Interface review of a minibinder against ribosomal protein bS6

The starting design was a helical minibinder of 73 residues that laid its second helix across the β-sheet of small ribosomal subunit protein bS6, from unclassified candidate division NC10. All structures and binding outcomes here were computed, and none was checked by experiment.

Target sequence: MSGMRSYELIAVYDPALSEEAVEGGIERLRGLIEKGGGQVQEVQKGGKKRLAYEIKKKREGVYVLCRFTATPAALLEVERNLRITESVLRYLSVRVEEPRARRPEGPEKAPVAQATEEAS

Starting binder: GLEELLKEFREYFKKLLEELKGKFSEEQMKDLRRDFDMVMLYLIMMSGRPLEEIRRRFRRTMKEIVEAIAARQ

A model of the two together, with the target as the first chain:
């Protein structure tokens, strides 16, 4: 449990994928998280949405939001998998901040969950 | 509602781009625009949450993204 952090990940899948293929991708992500000792808390599927800009010549995508706990190393493995998956158009991970800064009334500061555009 | 908040975020982003003009490289600016679009998508997925929570997450996430891109040299 040491080093577990809370993350939220949004992934945009190719809109041409069947629902089965999207579910398969979600299950792959769950497997990677759990293999690394983490836990998936929630998965939300957003259906097709129009993109604000073209991604790989696509103007729509199937959005999946996944909330989970993982070590940073496990998150890197998840992101690596997404980066090499052709059907994943884009992804962003966000680290959920610990509640410490929540007590003061005012804008809350949060650490950046790395989008992890790490060298590829 | 949510639409008004999303307009607020776009205006914030326009000001941010002007502030960083000349300070970020073209590659950093491209990364920032890309990440902003993903943040907006992320927040749309949270549309059932209280609007103040969505605003706080936007501000936090944008600050951290800018810092991460700035450190990327």
């Amino acid at each position: 449990m040491s080093g577990m952090r809370s993350y939220e990940l949004i992934a945009v899948y190719d809109p041409a994928l069947s629902e089965e293929a999207v579910e398969g991708g979600i299950e792959r992500l769950r497997g990677l998280i759990e293999k690394g000792g983490g836990q998936v808390q929630e998965v939300q599927k957003g259906g097709k949405k129009r993109l604000a800009y073209e991604i790989k010549k696509k103007r729509e995508g199937v959005y999946v939001l996944c909330r989970f706990t993982a070590t940073p190393a496990a998150l890197l493995e998840v992101e690596r998998n997404l980066r090499i998956t052709e059907s994943v158009l884009r992804y962003l991970s966000v680290r959920v901040e610990e509640p410490r800064a929540r007590r003061p009334e005012g804008p809350e500061k949060a650490p950046v969950a790395q989008a992890t555009e790490e060298a590829s | 509602g949510l639409e008004e908040l999303l307009k607020e975020f776009r205006e914030y982003f326009k000001k941010l781009l002007e502030e960083l003009k000349g300070k970020f490289s073209e590659e950093q600016m491209k990364d920032l625009r890309r990440d902003f679009d993903m943040v907006m998508l992320y927040l749309i997925m949270m549309s059932g949450r209280p609007l103040e929570e969505i605003r706080r997450r936007f501000r936090r996430t944008m600050k951290e993204i800018v810092e991460a891109i700035a450190a990327r040299q």

On helix 2, the binder's M38 nestled among target I10, V12, R90, Y91 and L92, while its Y42 lay against target I10, L65 and V94 and hydrogen-bonded to E8. Binder L41 and M45 both leaned on target Y63, and binder R34 sat close to the like charge of target R90. From helix 3, R57 formed a salt bridge with target E8.

The predicted effect of E64R on binding, judged against the starting design, was neutral. The glutamate on helix 3 had no steady partner, and the arginine only grazed target R95 in a shifted pose. The swap was not kept.

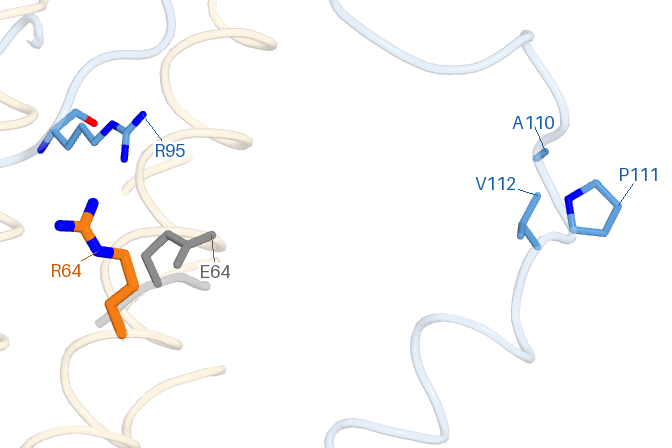
E64R near target R95 and P111, with the old side chain gray, the new one orange and target residues blue. Only one of the repeated predictions is pictured each time, with dashes for its possible hydrogen bonds; some don't hold up in repeat predictions, and the text doesn't count them.

Where D35W was made, the binder's predicted affinity slipped. The aspartate on helix 2 had held no steady contact, yet with tryptophan the binder could not be placed reliably. The bulky ring may have been hard to accommodate, and D35 stayed.

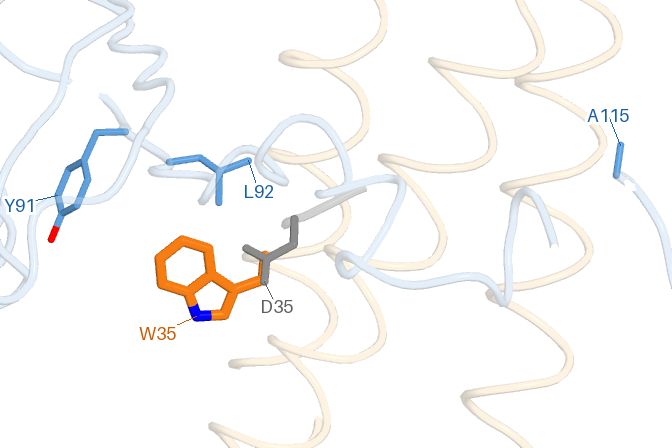
D35W with target Y91, L92 and A115.

The Y42F+E64D+R72K variant, set against the starting design, was a weaker binder in the prediction and was dropped. It had no dependable pose. Phenylalanine lacks the hydroxyl that binder Y42 offered target E8, a plausible cost given that binder E64 and R72 had no steady contacts, but none of the swaps was tested alone.

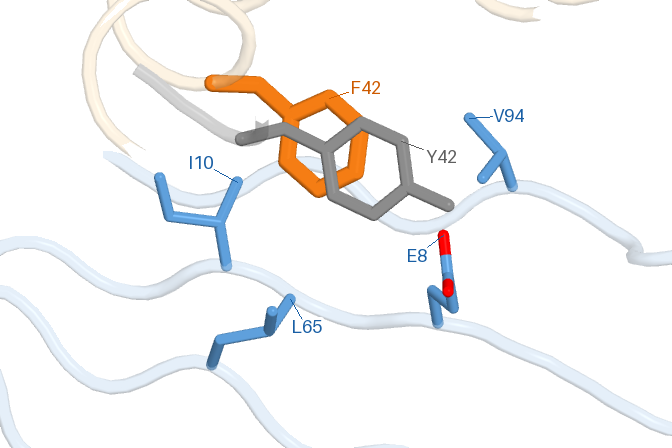
Y42F with target E8, I10, L65 and V94.

The computed effect of L41Q on binding was an improvement over the start, and this variant became the current lead. Glutamine rested on target Y63 as leucine had, but the binder shifted. Along helix 2, D31 gained a salt bridge to target R90, R33 met target Y53, and R34 hydrogen-bonded to the backbone of target E54, while M38 lost its packing on target L92. The benefit probably came from this reseating of the helix.

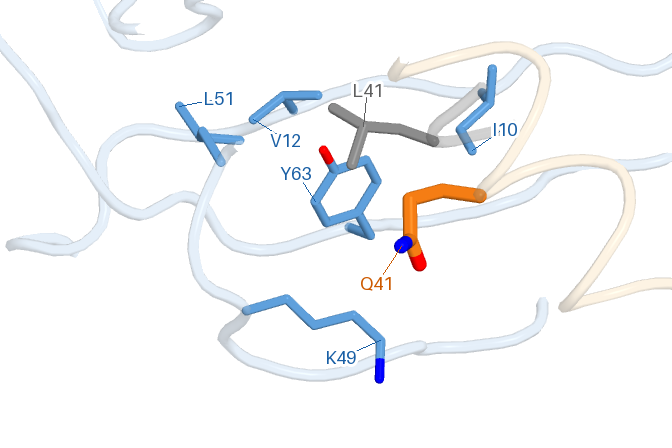
L41Q with target I10, V12, K49, L51 and Y63.

With R34H+R60Y+T61F, modelled affinity fell below that of the current lead, which was retained. In a shifted pose, histidine kept the hydrogen bond to target E54. On helix 3, Y60 lost the arginine's bond to the backbone of target R95, and F61 settled on target V94 as binder Y42 came off it. Either loss could have contributed, though the combination left the cause open.

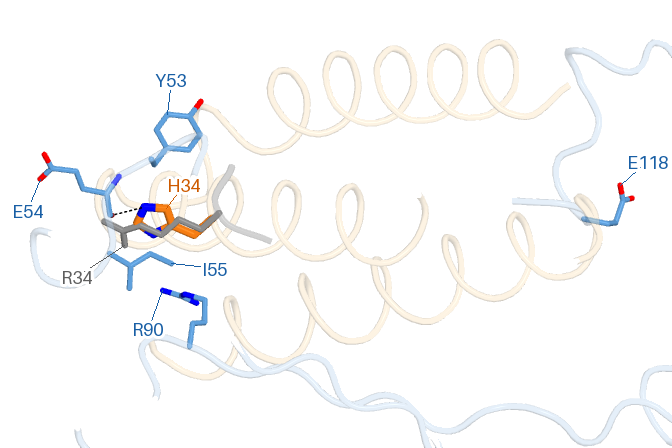
R34H with target Y53, E54, I55 and R90.

The D35P variant was predicted to bind far more weakly than the current lead. In that lead, binder D35 formed a salt bridge with target R90 and touched A113; with proline, no reliable pose emerged. Proline removed the charge and, lacking a backbone amide hydrogen, probably also disturbed the main binding helix.

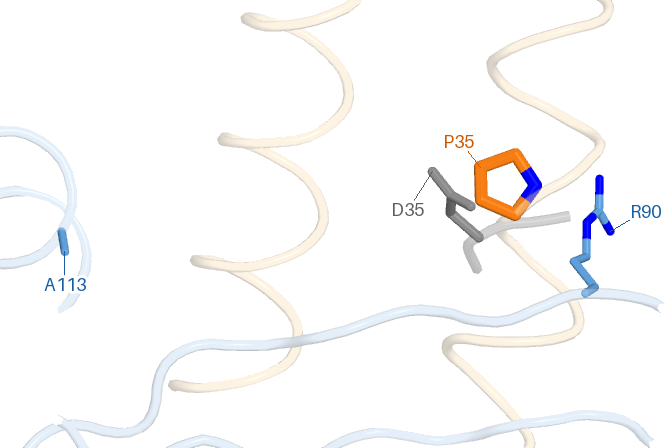
D35P with target R90 and A113.

The effect of D37M on predicted binding was an improvement, and it joined L41Q in the current lead. The aspartate on helix 2 had hydrogen-bonded to the backbone of target A52. Methionine traded that bond for broader packing on target L51, A52, Y53 and I55, while binder M38 added target A11, Y63 and L92. This largely nonpolar patch seemed to suit an uncharged neighbor better than a carboxylate.

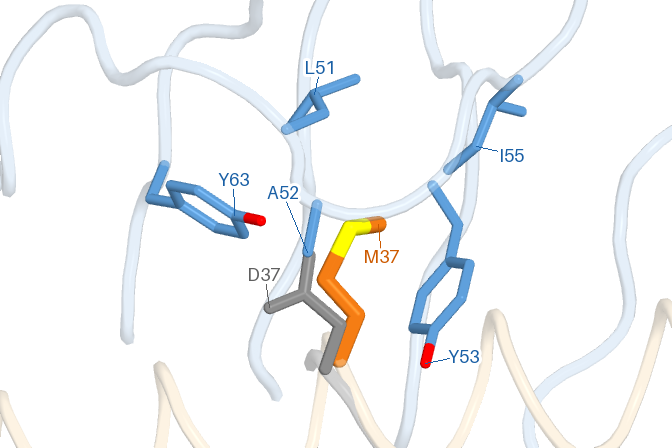
D37M with target L51, A52, Y53 and I55.

Where M38L was made, expected affinity dropped sharply, so methionine stayed. Leucine still reached target I10, V12, R90, Y91 and L92 but missed A11 and Y63, and binder R60 lost its bond to the backbone of target R95. Both side chains are hydrophobic, which suggested that shape mattered: the shorter, branched leucine could not follow the sheet as the flexible methionine did.

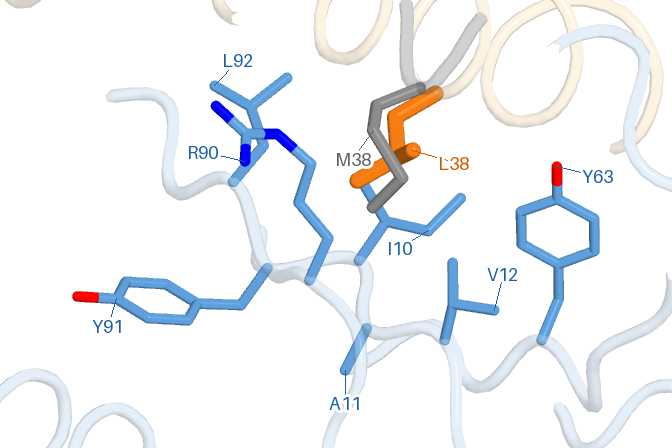
M38L with target I10, A11, V12, Y63, R90, Y91 and L92.

The D31Y variant, set against the current lead, was a much weaker binder in the model. Tyrosine gave up the salt bridge to target R90 and found no steady partner. Further along helix 2, R33 left target Y53, R34 lost its bond to target E54, and M37 left target L51. The aspartate had apparently been anchoring this whole stretch, and it was kept.

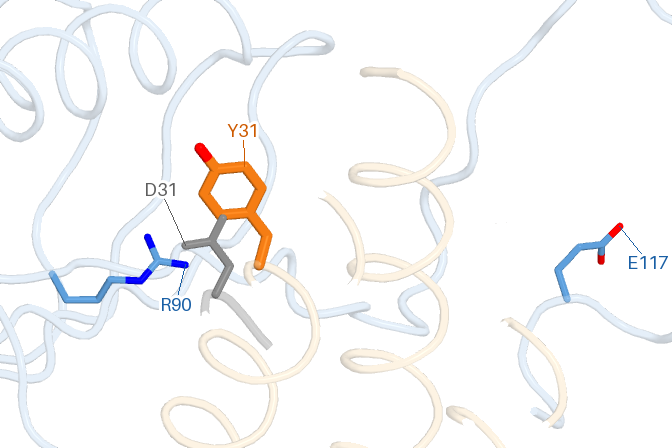
D31Y with target R90 and E117.

The predicted effect of M45R+R56H+T61S was a large reduction in binding, and none of the swaps was kept. In the current lead, binder M45 lay on target Q44 and L65, binder R56 paired with target E97, and binder T61 brushed target L92 and V94. The variant could not be placed with confidence. Adding charge at a packing site and weakening a salt bridge were both plausible causes.

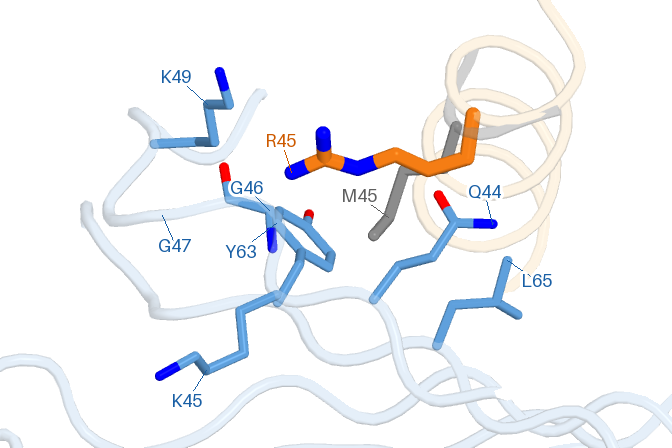
M45R, with the variant laid onto the earlier design's pose, beside target Q44, G46, Y63 and L65.

When M45L was made alone, computed affinity fell steeply, and the current lead stood. Methionine had rested on target Q44 and L65, whereas leucine yielded no trustworthy pose. As at binder position 38, hydrophobicity alone seemed insufficient, and reach or flexibility may have been what was missing.

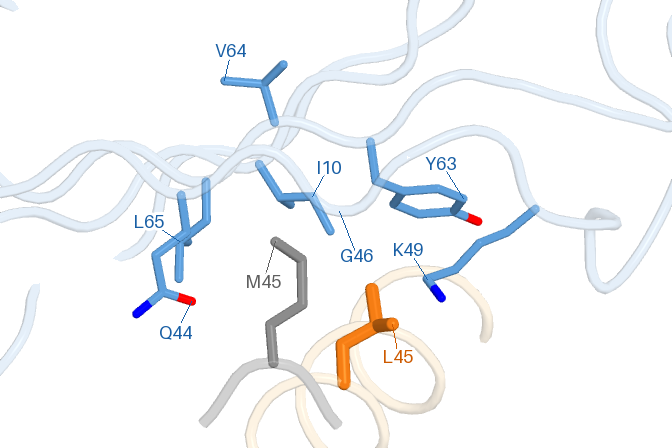
M45L with target Q44, G46, Y63 and L65.

The R34Q variant was a stronger predicted binder than the current lead and replaced it. Glutamine preserved the hydrogen bond to the backbone of target E54 and the packing on I55 and R90, and it added a hydrogen bond to target R90. A neutral amide can accept a bond from arginine where a second arginine side chain cannot, which likely explained the gain.

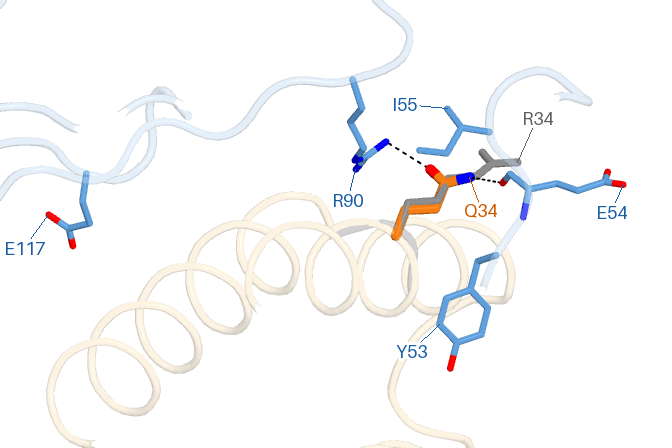
R34Q with target Y53, E54, I55 and R90.

The modelled effect of M37G+V39L+M46I, judged against the current lead, was an improvement, and all three helix 2 swaps were carried forward. Glycine surrendered methionine's packing and only skimmed target A52, Y53 and Y63. Leucine settled on target L92, which valine had scarcely reached, while isoleucine lightly met target E8 and L65. Binder R60 also came near the like charge of target R95. Better packing on target L92 may have outweighed the costs, but no swap could be credited individually.

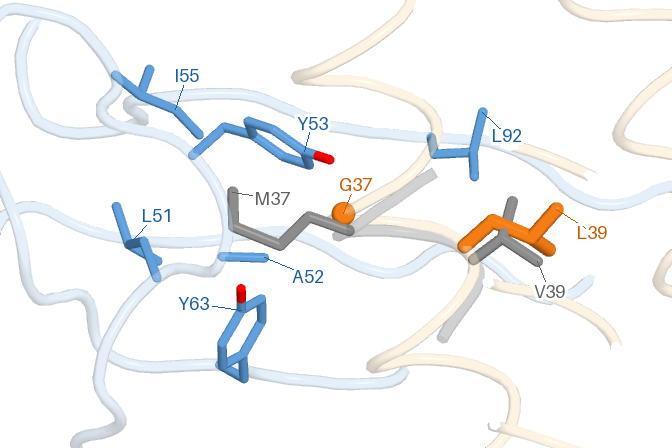
M37G and V39L with target A52, Y53, Y63 and L92.

Where Q41M was made, predicted affinity was preserved. Methionine kept glutamine's contacts with target I10 and Y63 and also reached K49. That extra contact brought no evident benefit, so the current lead kept glutamine.

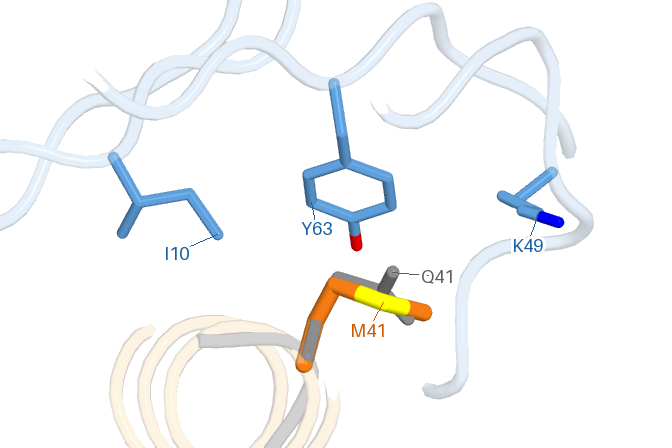
Q41M with target I10, K49 and Y63.

The D31A+Q34D+R57V variant was computed to bind far more weakly than the current lead and was set aside. Alanine lost the salt bridge to target R90, aspartate lost the hydrogen bonds to target E54 and R90, and valine lost the salt bridge to target E8. The binder shifted, drawing its M38 away from target A11 and Y63. New contacts from binder F36 to target Y53 and binder R56 to target E97 apparently could not replace those polar anchors.

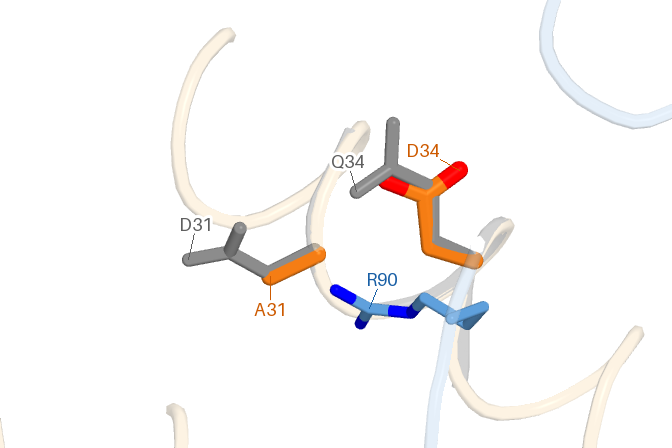
Q34D and D31A beside target R90, with the old binder laid onto the new pose.

The effect of M45R+R49E+E64A on expected binding was a reduction, leaving the current lead unchanged. Arginine lay on target Y63 and L65 but lacked methionine's contacts with target Q44 and G46. R49E, in a binder loop, removed a like-charge pairing with target R67 along with a salt bridge to E8, and E64A removed a salt bridge to target R95. The pose moved, and binder Q41 left target I10. Any of these losses could have contributed.

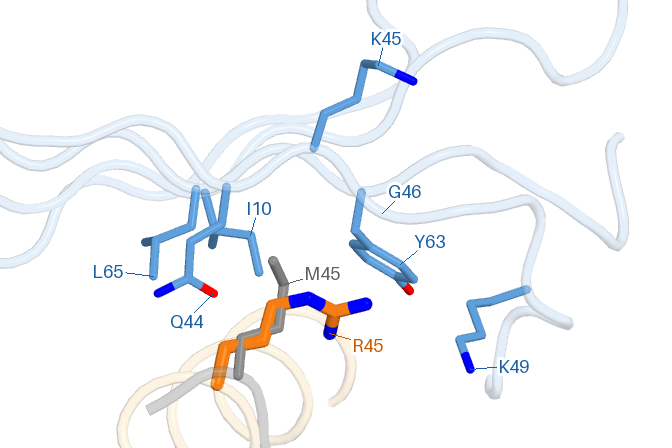
M45R with target I10, Q44, G46, Y63 and L65.

The best design overall differed from the start by R34Q+D37G+V39L+L41Q+M46I. It was predicted to bind far better than the start, with a confidently modelled interface.

Final binder: GLEELLKEFREYFKKLLEELKGKFSEEQMKDLRQDFGMLMQYLIMISGRPLEEIRRRFRRTMKEIVEAIAARQ

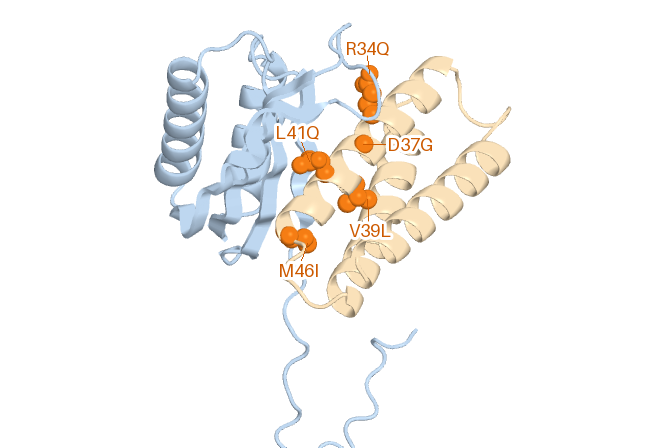
The final complex, with the target pale blue, the binder pale orange and side chains that differ from the start as orange spheres.

The predictions favored a helix lying across the target's sheet, with methionine at binder positions 38 and 45 and tyrosine at 42, within reach of target E8. Around target R90, they favored aspartates at binder positions 31 and 35 and a neutral amide at 34. Binder R49 and R57 paired with target E8, and binder R60 and E64 held target R95, although the value of these contacts was not isolated.

Binder position 41 did better with glutamine than leucine and later accepted methionine about equally. Position 37 did better with methionine than aspartate, and it allowed glycine alongside binder L39 and I46. The predictions argued against leucine at binder positions 38 or 45, tyrosine at 31, tryptophan or proline at 35, and combinations that stripped several polar anchors at once.